# Shaping an antibody against a RelE/ParE family toxin

The target is a type II toxin-antitoxin system RelE/ParE family toxin from Hyphomicrobiales.

Target sequence: MRKRRVFFAPEARDNLVELYEWIAAAADPDIALPYIERIEDYRLTLETASERGQLREDIRPGLRVASFRRRLTTALSVSGDRATILRVFNGGRNLEREI

Starting antibody Fv, with each chain numbered sequentially: VH: EVQLVESGGGLIQPGGSLRLSCAASGLNFRVSYMSWVRQAPGKGLEWVSVIGMLSEIEYADSVKGRFTISRDNSKNTLYLQMNSLRAEDTAVYYCARQQRKKHSWGQGTLVTVSS VL: DIQMTQSPSSLSASVGDRVTITCQASQDISKYLNWYQQKPGKAPKLLIYDAKKLKTGVPSRFSGSGSGTDFTFTISSLQPEDIATYYCQQSLEYPYTFGQGTRLEIK

Folding the sequences together gives this model.
Amino acid sequence: MRKRRVFFAPEARDNLVELYEWIAAAADPDIALPYIERIEDYRLTLETASERGQLREDIRPGLRVASFRRRLTTALSVSGDRATILRVFNGGRNLEREI
Amino acid sequence: EVQLVESGGGLIQPGGSLRLSCAASGLNFRVSYMSWVRQAPGKGLEWVSVIGMLSEIEYADSVKGRFTISRDNSKNTLYLQMNSLRAEDTAVYYCARQQRKKHSWGQGTLVTVSS
Amino acid sequence: DIQMTQSPSSLSASVGDRVTITCQASQDISKYLNWYQQKPGKAPKLLIYDAKKLKTGVPSRFSGSGSGTDFTFTISSLQPEDIATYYCQQSLEYPYTFGQGTRLEIK
């Protein structure tokens, strides 16, 4: 397995804050925080699995798209020893419009 | 209205320690990405450290091993513990929220490291 | 670490002039570039994010352009209140490094 550093792009960080706020309002802050923590754990697992997901070079060179917990879509860009989570969003969104 | 108020700056000898605090209000501190940025007198801005909403932490190489960033969400307070201080750490230290569209800055607290 | 090289280091111009400041990244940072204004004794103020997007409340004489490694900040018609130091900052990845600054003065 190739190990890479994985980090969140600014839009992905915005997505995480928005997701937290949405869950906290719709349900409870005590539900929201563990959910966001699992997304962080997912980021850490990508350090050894960052070449997963469907390659979508029709949208952007090197772009990969993968599901997290069947509800969220992550858009990932892999280059050298680094990978960037570009977006974290609800699976119903149009990738081209979000990227 | 967002307010960030730094405190804890002062004069210290090389090798000493100092703890900076930043009291935050008017924002959802729990989810904020909080940073320290410093500026030596007459010099440019230098990014120092960040702590994210899940307590993920990064440091500039110039301060790694000597500085520790932390947060207390119950007090809406950001901290910077500075150990093994050097003359080149002399600067105004700003507390900042640097989230893509949402930027807020304190007015800074001066740290002077001088023998 | 991504290095940000800003040019010029200082600049003197007259009221009404078009002012241009450039910023070059040591690697591709896409659109993730901020521009700040800092007046003496004050904290920096964000003017532009995502290379081109003007923050709410910032006068339209300020603009940004570029992507990848080469970025430009422009004041279309310099005003007296624009005396400040201007900084670029990449925001793709930590550390969020700054350019060294451009000190702008009025002739």
């Amino acid at each position: 397995m190739r190990k890479r550093r994985v980090f969140f792009a600014p839009e992905a960080r915005d997505n995480l804050v928005e997701l937290y706020e949405w869950i906290a309002a719709a349900a409870d802050p005590d539900i929201a925080l563990p959910y966001i923590e699992r997304i962080e754990d997912y980021r850490l697992t990508l350090e050894t699995a960052s070449e997963r997901g469907q390659l979508r070079e029709d949208i952007r060179p090197g772009l990969r798209v993968a599901s997290f917990r069947r509800r969220l879509t992550t858009a990932l860009s892999v280059s050298g020893d680094r990978a960037t989570i570009l977006r974290v969003f609800n699976g119903g969104r149009n990738l081209e419009r979000e990227i | 209205e967002v307010q960030l108020v730094e405190s804890g700056g002062g004069l210290i000898q090389p090798g000493g320690s100092l703890r900076l605090s930043c009291a935050a209000s008017g924002l959802n501190f729990r989810v904020s990405y909080m940073s320290w940025v410093r500026q030596a007198p007459g010099k440019g801005l230098e990014w120092v450290s960040v702590i994210g909403m899940l307590s993920e932490i990064e440091y500039a190489d110039s301060v790694k091993g000597r500085f520790t960033i932390s947060r207390d969400n119950s007090k809406n307070t950001l901290y910077l513990q500075m150990n093994s201080l050097r003359a080149e750490d002399t600067a105004v230290y700003y507390c900042a929220r640097q989230q893509r569209k949402k930027h807020s800055w304190g007015q800074g607290t001066l740290v002077t490291v001088s023998s | 670490d991504i290095q940000m090289t800003q040019s010029p280091s200082s600049l003197s111009a007259s009221v009404g002039d078009r002012v241009t400041i450039t910023c070059q990244a040591s690697q591709d940072i896409s659109k993730y570039l901020n521009w700040y204004q800092q007046k003496p004794g004050k904290a920096p103020k964000l003017l532009i994010y995502d290379a081109k997007k003007l923050k709410t409340g910032v006068p339209s004489r300020f603009s940004g352009s570029g992507s990848g490694t080469d970025f430009t900040f422009t004041i279309s018609s310099l005003q007296p209140e624009d005396i400040a130091t201007y900084y670029c900052q990449q925001s793709l990845e930590y550390p969020y490094t700054f350019g060294q600054g451009t000190r702008l003065e009025i002739k």

Every structure and binding outcome here comes from a computed prediction, not a measurement.

## The light-chain rim

The first candidate makes the substitution light-chain Y94→E, where the tyrosine only grazes target R13. Compared with the parent sequence, meaning the best design so far, does it bind more or less tightly?

Prediction: Neither; they look equivalent. The glutamate rests against target F7, apparently trading one minor contact for another. Only improvements are carried forward, so the parent sequence stays.

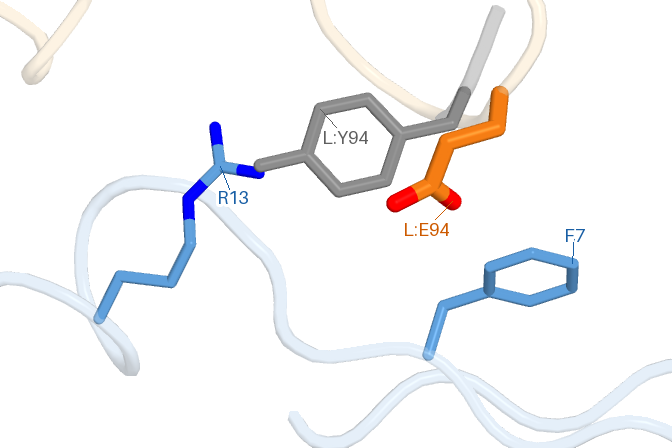
Light-chain Y94→E beside target F7 and R13, with the old side chain gray, the new one orange and target residues blue. Only one of the repeated predictions is pictured each time, with dashes for its possible hydrogen bonds; the discussion ignores those that don't recur across predictions.

Light-chain S30 just reaches target R60. Would S30→R be a gain or a loss for binding?

Prediction: Neither one. The arginine brings a positive charge close to target R60, but two flexible side chains can probably ease that repulsion.

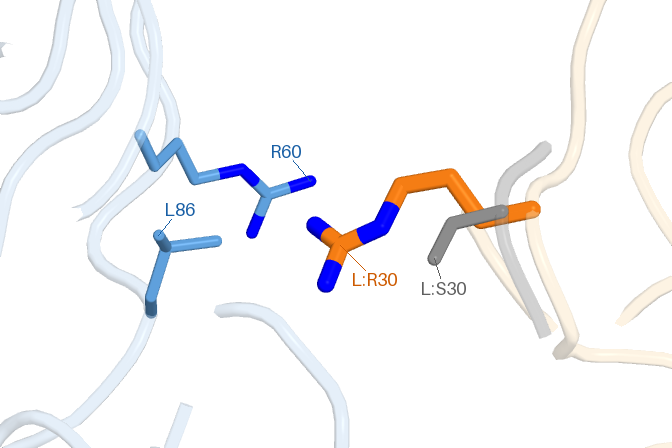
Light-chain S30→R with target R60 and L86.

## Across the target's helices

Heavy-chain Y33→I and L54→Y come with light-chain Y32→L and Y94→I. Heavy-chain Y33 lies against target R13, and L54 against target I36 and E40. Light-chain Y32 covers target P10 and hydrogen-bonds to E11, while light-chain Y94 grazes target R13. Would the set tighten or loosen the grip?

Prediction: Loosen it. The candidate cannot be placed reliably on the target. Changing several packing residues at once may spoil the fit, but no single substitution can be blamed.

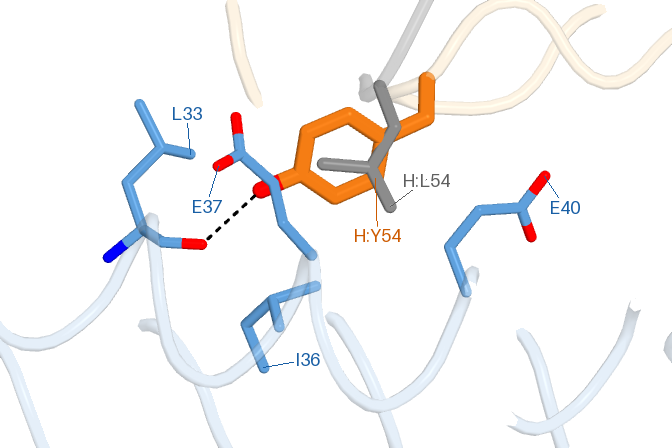
Heavy-chain L54→Y with target L33, I36, E37 and E40.

Next are heavy-chain V31→I, S55→G and E58→D, with light-chain K31→N. The valine touches target V17 and Y20, and the serine has no lasting partner. The glutamate and lysine form salt bridges with target R5 and E11, respectively. Does this combination weaken or strengthen binding?

Prediction: Neither, the grip is essentially unchanged. Isoleucine keeps the valine's contacts, glycine touches nothing, and light-chain Y32 picks up target A9. Both salt bridges disappear, which suggests that they are dispensable or that their loss is offset.

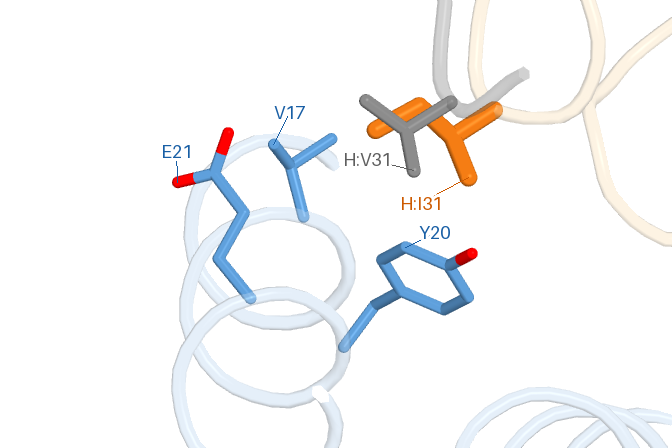
Heavy-chain V31→I with target V17, Y20 and E21.

Consider heavy-chain R30→L, Y33→E and R100→Y, plus light-chain D50→H. Heavy-chain R30 and Y33 meet target L33 and R13, respectively. Heavy-chain R100 lies along target P10 and E11 and pairs with D14, while light-chain D50 sits near the similarly charged target E11. Which binds more tightly, candidate or parent sequence?

Prediction: The parent sequence does. No dependable bound arrangement emerges. Removing two arginines and adding a glutamate may suit these acid-rich helices poorly, though the effects cannot be separated.

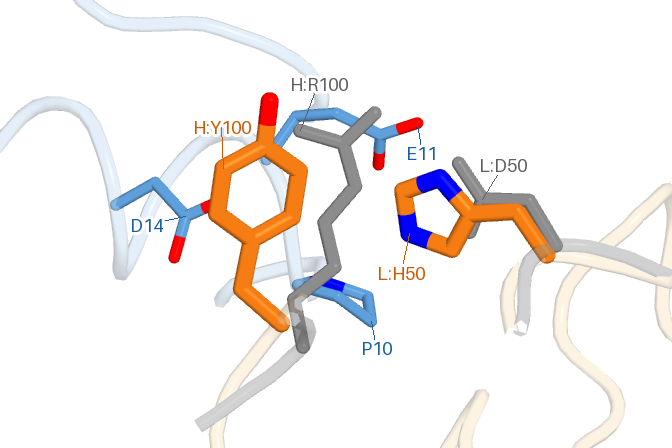
Heavy-chain R100→Y and light-chain D50→H, overlaid on the parent's pose, with target P10, E11 and D14.

Heavy-chain Q99 brushes target V17. Would Q99→E bring a gain or a loss in binding?

Prediction: Neither one. The glutamate finds no stable partner, and the glutamine probably has little to lose in this parent sequence.

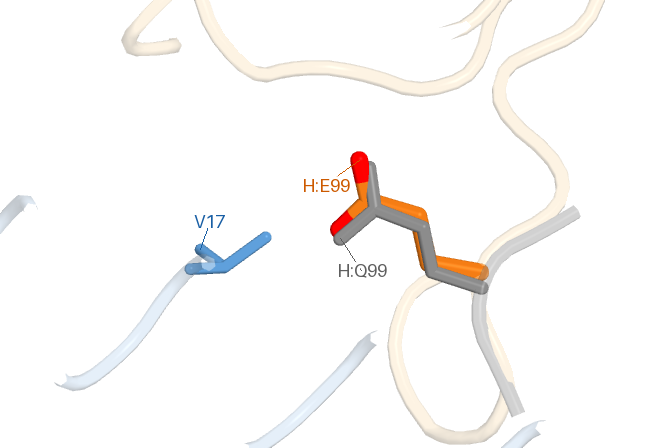
Heavy-chain Q99→E with target V17.

## Around the hydrophobic patch at target L16 and Y20

Heavy-chain M53→A and E58→Y join light-chain D50→H and S91→F. The methionine contacts target L16, the glutamate pairs with target R5, the aspartate neighbors target E11, and the serine skims target P10. Would these substitutions tighten or loosen the grip?

Prediction: Neither, likely. Both heavy-chain positions lose their contacts, but the new histidine meets target E11 and the phenylalanine covers target P10 and R13. Light-chain Q27 and D28 also hydrogen-bond to target R82, so light-chain gains may balance heavy-chain losses.

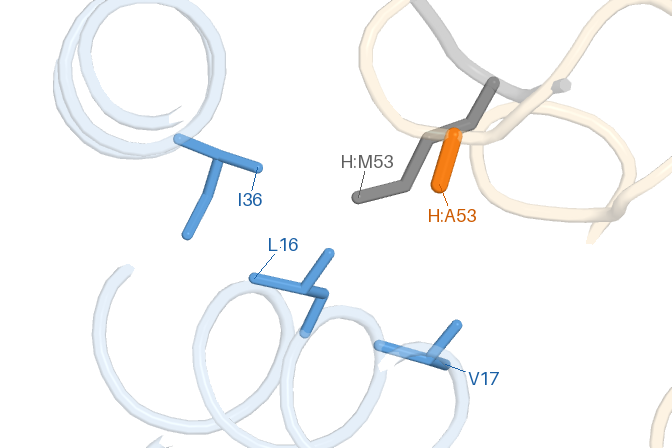
Heavy-chain M53→A with target L16, V17 and I36.

Heavy-chain V31→Y replaces the valine against target V17 and Y20. It comes with light-chain S91→R and L92→S, at positions grazing target P10, and light-chain Y94→K, at one grazing target R13. Does the grip weaken or strengthen?

Prediction: It weakens. The antibody shifts, with the new tyrosine against target Y20 and L33. Light-chain R91 pairs with target D14 but approaches the positive R13, and heavy-chain R100 loses its packing against target P10 and E11. The displacement may cost more than the new salt bridges repay.

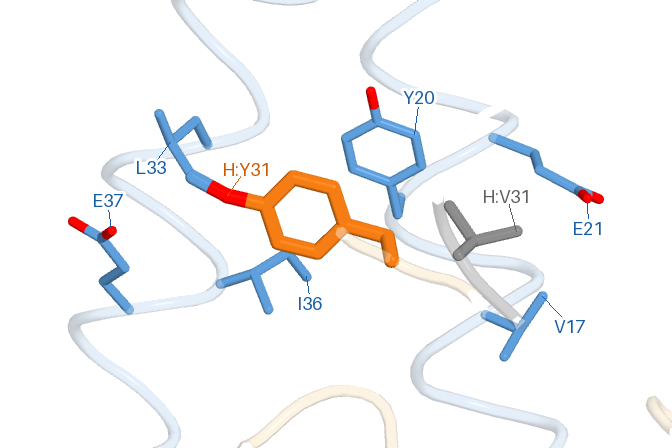
Heavy-chain V31→Y with target residues including V17, Y20 and L33.

Now take heavy-chain N28→H and M53→W with light-chain S91→L and Y96→Q. The methionine rests on target L16. The others make glancing contacts: asparagine with target E21, serine with P10, and tyrosine with P10 and R13. Which binds more tightly, this candidate or the parent sequence?

Prediction: Neither; they look alike. Tryptophan spreads over target L16, V17, Y20 and I36, and histidine hydrogen-bonds to target E21. However, heavy-chain R30 leaves target L33 and heavy-chain L54 leaves target E40, perhaps cancelling the benefit.

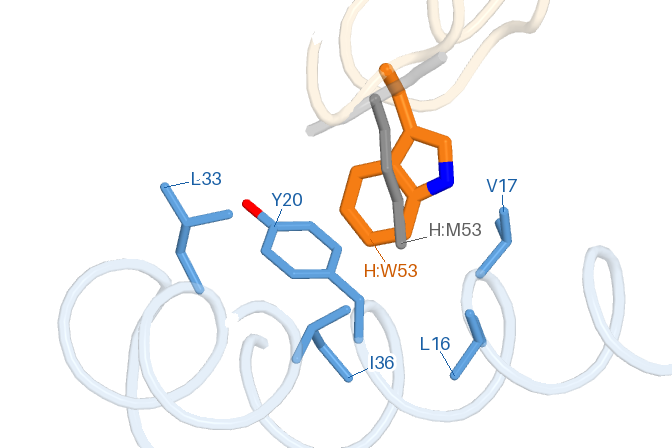
Heavy-chain M53→W with target L16, V17, Y20, L33 and I36.

Heavy-chain F29 makes no persistent contact with the target. Would F29→I be a gain or a loss for binding?

Prediction: A gain, and F29→I enters the parent sequence. Isoleucine makes no lasting contact either, but its neighbors rearrange. Heavy-chain R30 gains a salt bridge to target E40, while heavy-chain Y33 and M53 reach target V17 and Y20, respectively. Heavy-chain V31 gives up target V17, and heavy-chain L54 gives up target I36. The smaller side chain probably acts indirectly, by changing how its loop sits.

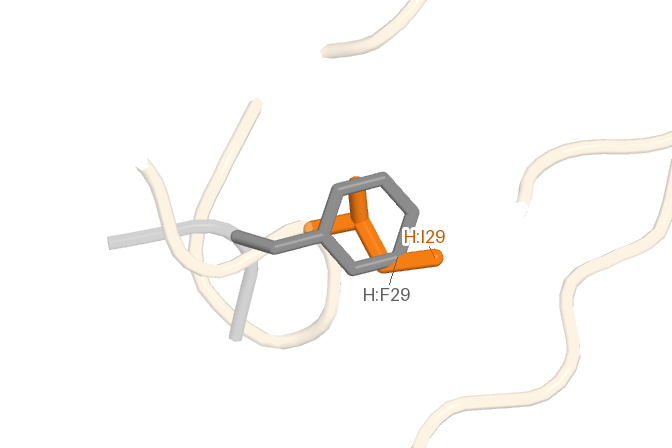
Heavy-chain F29→I, with the earlier binder overlaid on the new pose and no target residue near enough to draw.

## Target R13 and the acidic patches

Heavy-chain Y33→W and R100→Y accompany light-chain Y32→W and Y96→G. Heavy-chain Y33 now touches target R13 and V17, and the arginine pairs with target E11 and D14. Light-chain Y32 and Y96 hydrogen-bond to target E11 and R13, respectively. Would the grip tighten or loosen?

Prediction: Probably neither. Heavy-chain Y100 keeps the arginine's packing and hydrogen-bonds to target E11. Heavy-chain W33 adds target L16, and light-chain W32 covers target A9, P10 and L86. Broad aromatic contact may compensate for the lost salt bridges and hydrogen bonds.

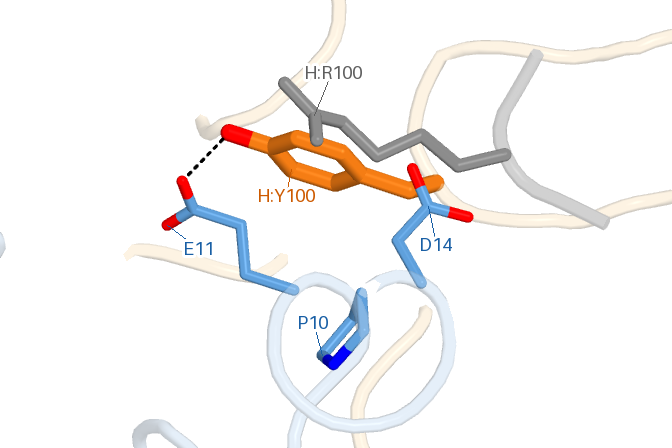
Heavy-chain R100→Y with target P10, E11 and D14.

Heavy-chain S55 hydrogen-bonds to target E40 in this parent sequence. Does S55→N weaken or strengthen binding?

Prediction: Neither, it is essentially unchanged. Asparagine preserves the bond and leans against target E40, while the salt bridge from heavy-chain R30 moves to target E37. One small polar residue seems to serve as well as the other.

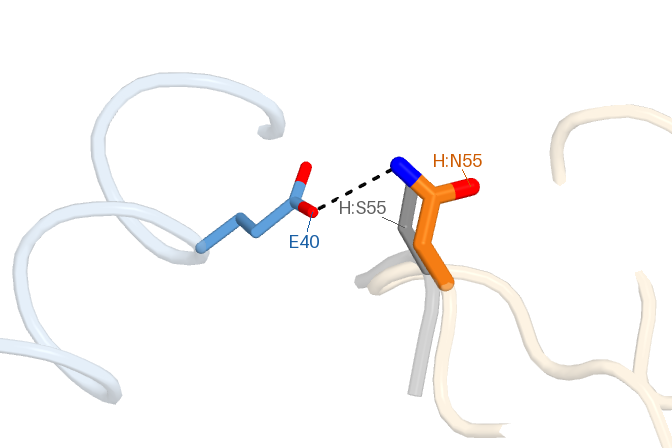
Heavy-chain S55→N with target E40.

Heavy-chain Y33→R and L54→F are combined with light-chain Y32→L and Y94→L. Heavy-chain Y33 contacts target R13 and V17, and heavy-chain L54 nestles among target F8, L16, I39 and E40. Light-chain Y32 holds target P10 and E11, while light-chain Y94 skims target R13. Which binds more tightly, candidate or parent sequence?

Prediction: The parent sequence, by a wide margin. The candidate's placement is too uncertain to read contacts from. Repulsion between the new arginine and target R13, crowding by phenylalanine, and loss of the hydrogen bond to target E11 are all possible causes.

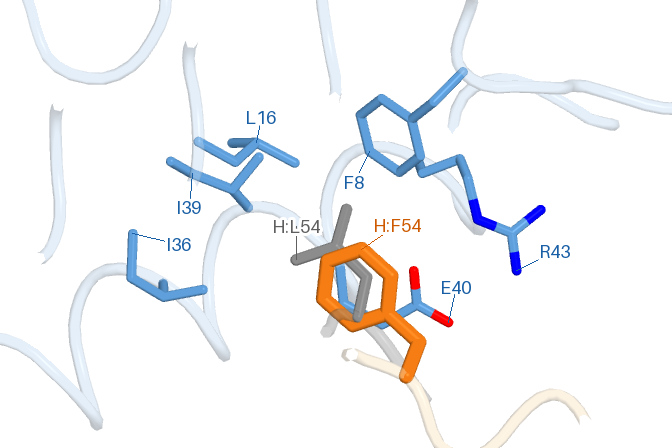
Heavy-chain L54→F with target residues including F8, L16, I39 and E40.

Heavy-chain Y33→I and L54→Y change those same packing residues, this time with heavy-chain E56→N and light-chain Y96→F. The glutamate has no regular partner, and light-chain Y96 hydrogen-bonds to target R13. Would this set tighten or loosen the grip?

Prediction: Loosen it. Heavy-chain Y54 lies against target I36, E37 and E40, without the leucine's contacts to F8, L16 and I39. Isoleucine and phenylalanine both touch target R13, but salt bridges to target E40 and R5 vanish. An aromatic ring may fit the leucine's niche poorly, although no candidate tests that alone.

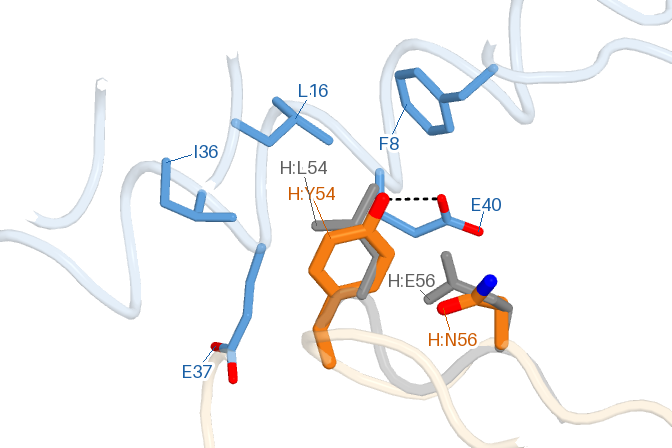
Heavy-chain L54→Y and E56→N, with the earlier binder overlaid on the new pose, beside target F8, L16, I36, E37 and E40.

Take heavy-chain S55→I, R100→M and K102→P, with light-chain E93→P. The serine hydrogen-bonds to target E40. The others form salt bridges: arginine to target E11 and D14, lysine to target E21, and glutamate to target R82. Does binding weaken or strengthen?

Prediction: It weakens. The antibody shifts, heavy-chain M100 and P102 find no partners, and heavy-chain L54 leaves target F8 and L16. Isoleucine against target E40 and light-chain P93 against target F7 apparently cannot replace the polar links.

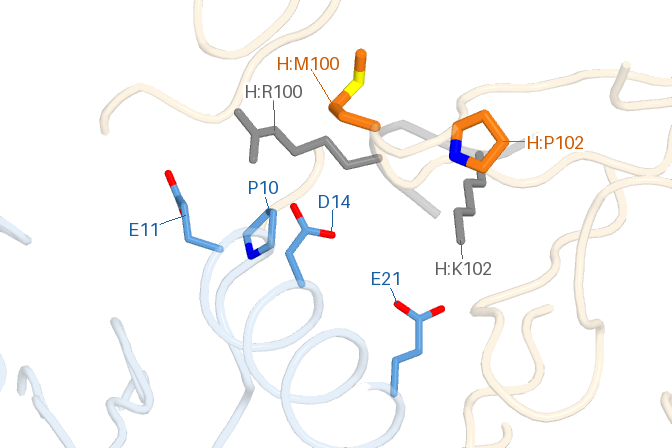
Heavy-chain R100→M and K102→P with target P10, E11, D14 and E21.

Heavy-chain R30 rests on target L33 and pairs with target E40. Would R30→S be a gain or a loss for binding?

Prediction: A loss. Serine reaches neither residue. Heavy-chain Y33 also loses target V17, and heavy-chain L54 loses target L16 and I39 while gaining I36. This lone substitution suggests that arginine's length and charge help seat the neighboring residues too.

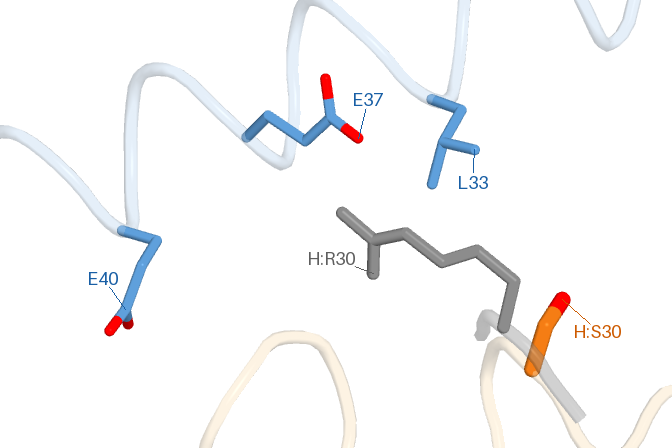
Heavy-chain R30→S with target L33, E37 and E40.

## The light-chain CDR3 loop and its heavy-chain neighbors

Heavy-chain Y33→D replaces the ring against target R13 and V17, alongside light-chain L92→I, E93→R and Y96→H. In that light-chain loop, leucine brushes target P10 and R13, glutamate pairs with target R82, and tyrosine hydrogen-bonds to target R13. Which binds more tightly, candidate or parent sequence?

Prediction: Neither; they look equivalent. Heavy-chain D33 and E56 form salt bridges with target R13. These may offset the lost light-chain contacts and the new arginine's closeness to the positive target R82.

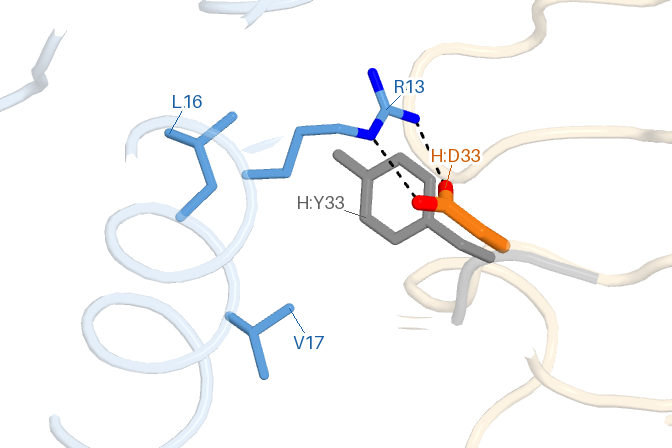
Heavy-chain Y33→D with target R13, L16 and V17.

Heavy-chain M53→I comes with light-chain L92→V, Y94→E and Y96→W. The methionine spans target L16, V17, Y20 and I36. Light-chain L92 grazes target P10 and R13, and that same arginine is brushed by light-chain Y94 and hydrogen-bonded by light-chain Y96. Would these substitutions tighten or loosen the grip?

Prediction: Tighten it, and all four are carried forward. Isoleucine keeps the methionine's contacts, valine skims target F7 through P10, glutamate makes a backbone hydrogen bond with target R5, and tryptophan lies against target R13. Heavy-chain Q99 now bonds to the backbone of target R13, while heavy-chain R30 switches from target E40 to E37. A closer fit around target R13 may help, but no substitution can take sole credit.

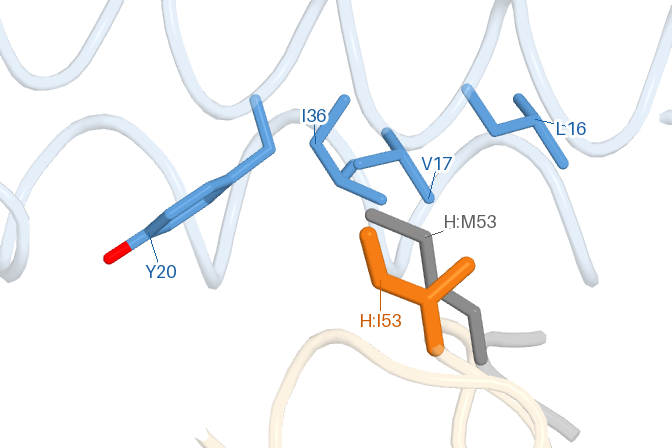
Heavy-chain M53→I with target L16, V17, Y20 and I36.

## The whole interface

The best design overall is: VH: EVQLVESGGGLIQPGGSLRLSCAASGLNIRVSYMSWVRQAPGKGLEWVSVIGILSEIEYADSVKGRFTISRDNSKNTLYLQMNSLRAEDTAVYYCARQQRKKHSWGQGTLVTVSS VL: DIQMTQSPSSLSASVGDRVTITCQASQDISKYLNWYQQKPGKAPKLLIYDAKKLKTGVPSRFSGSGSGTDFTFTISSLQPEDIATYYCQQSVEEPWTFGQGTRLEIK

It carries heavy-chain F29→I and M53→I with light-chain L92→V, Y94→E and Y96→W. Its predicted binding is far better than that of the starting antibody, with moderate confidence in the modelled interface.

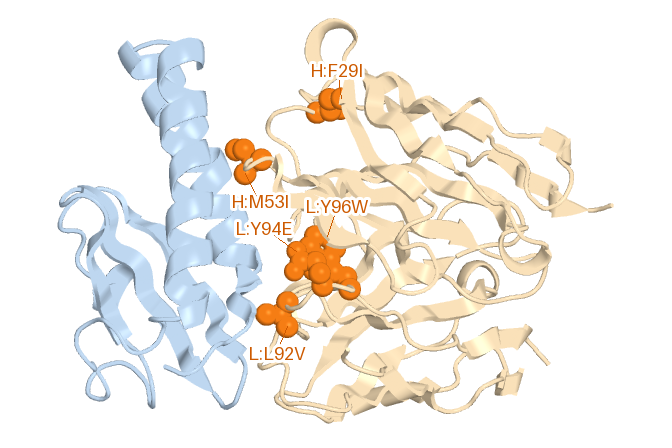
The final complex, with the target pale blue, the binder pale orange and side chains that differ from the start as orange spheres.

The predictions favor aliphatic side chains at heavy-chain 53 and 54, covering target F8, L16, V17, Y20, I36 and I39. Beside them they favor arginine at heavy-chain 30, reaching target L33 and either E37 or E40, and isoleucine over phenylalanine at heavy-chain 29. These last two preferences are the best supported, since single substitutions isolate them.

Around target P10, E11 and D14, the favored side chains offer broad packing, often with a polar bond: arginine or tyrosine at heavy-chain 100, and an aromatic ring at light-chain 32. Heavy-chain Y33 and light-chain W96 both lie against target R13 in the best design, though other combinations are tolerated. Salt bridges to target R5 and R82 appear more negotiable.

The predictions argue against shortening heavy-chain R30 to serine. More tentatively, because these substitutions come in groups, they argue against aromatic rings at heavy-chain 54, arginine near target R13 at heavy-chain 33 or light-chain 91, and stripping away several polar links at once.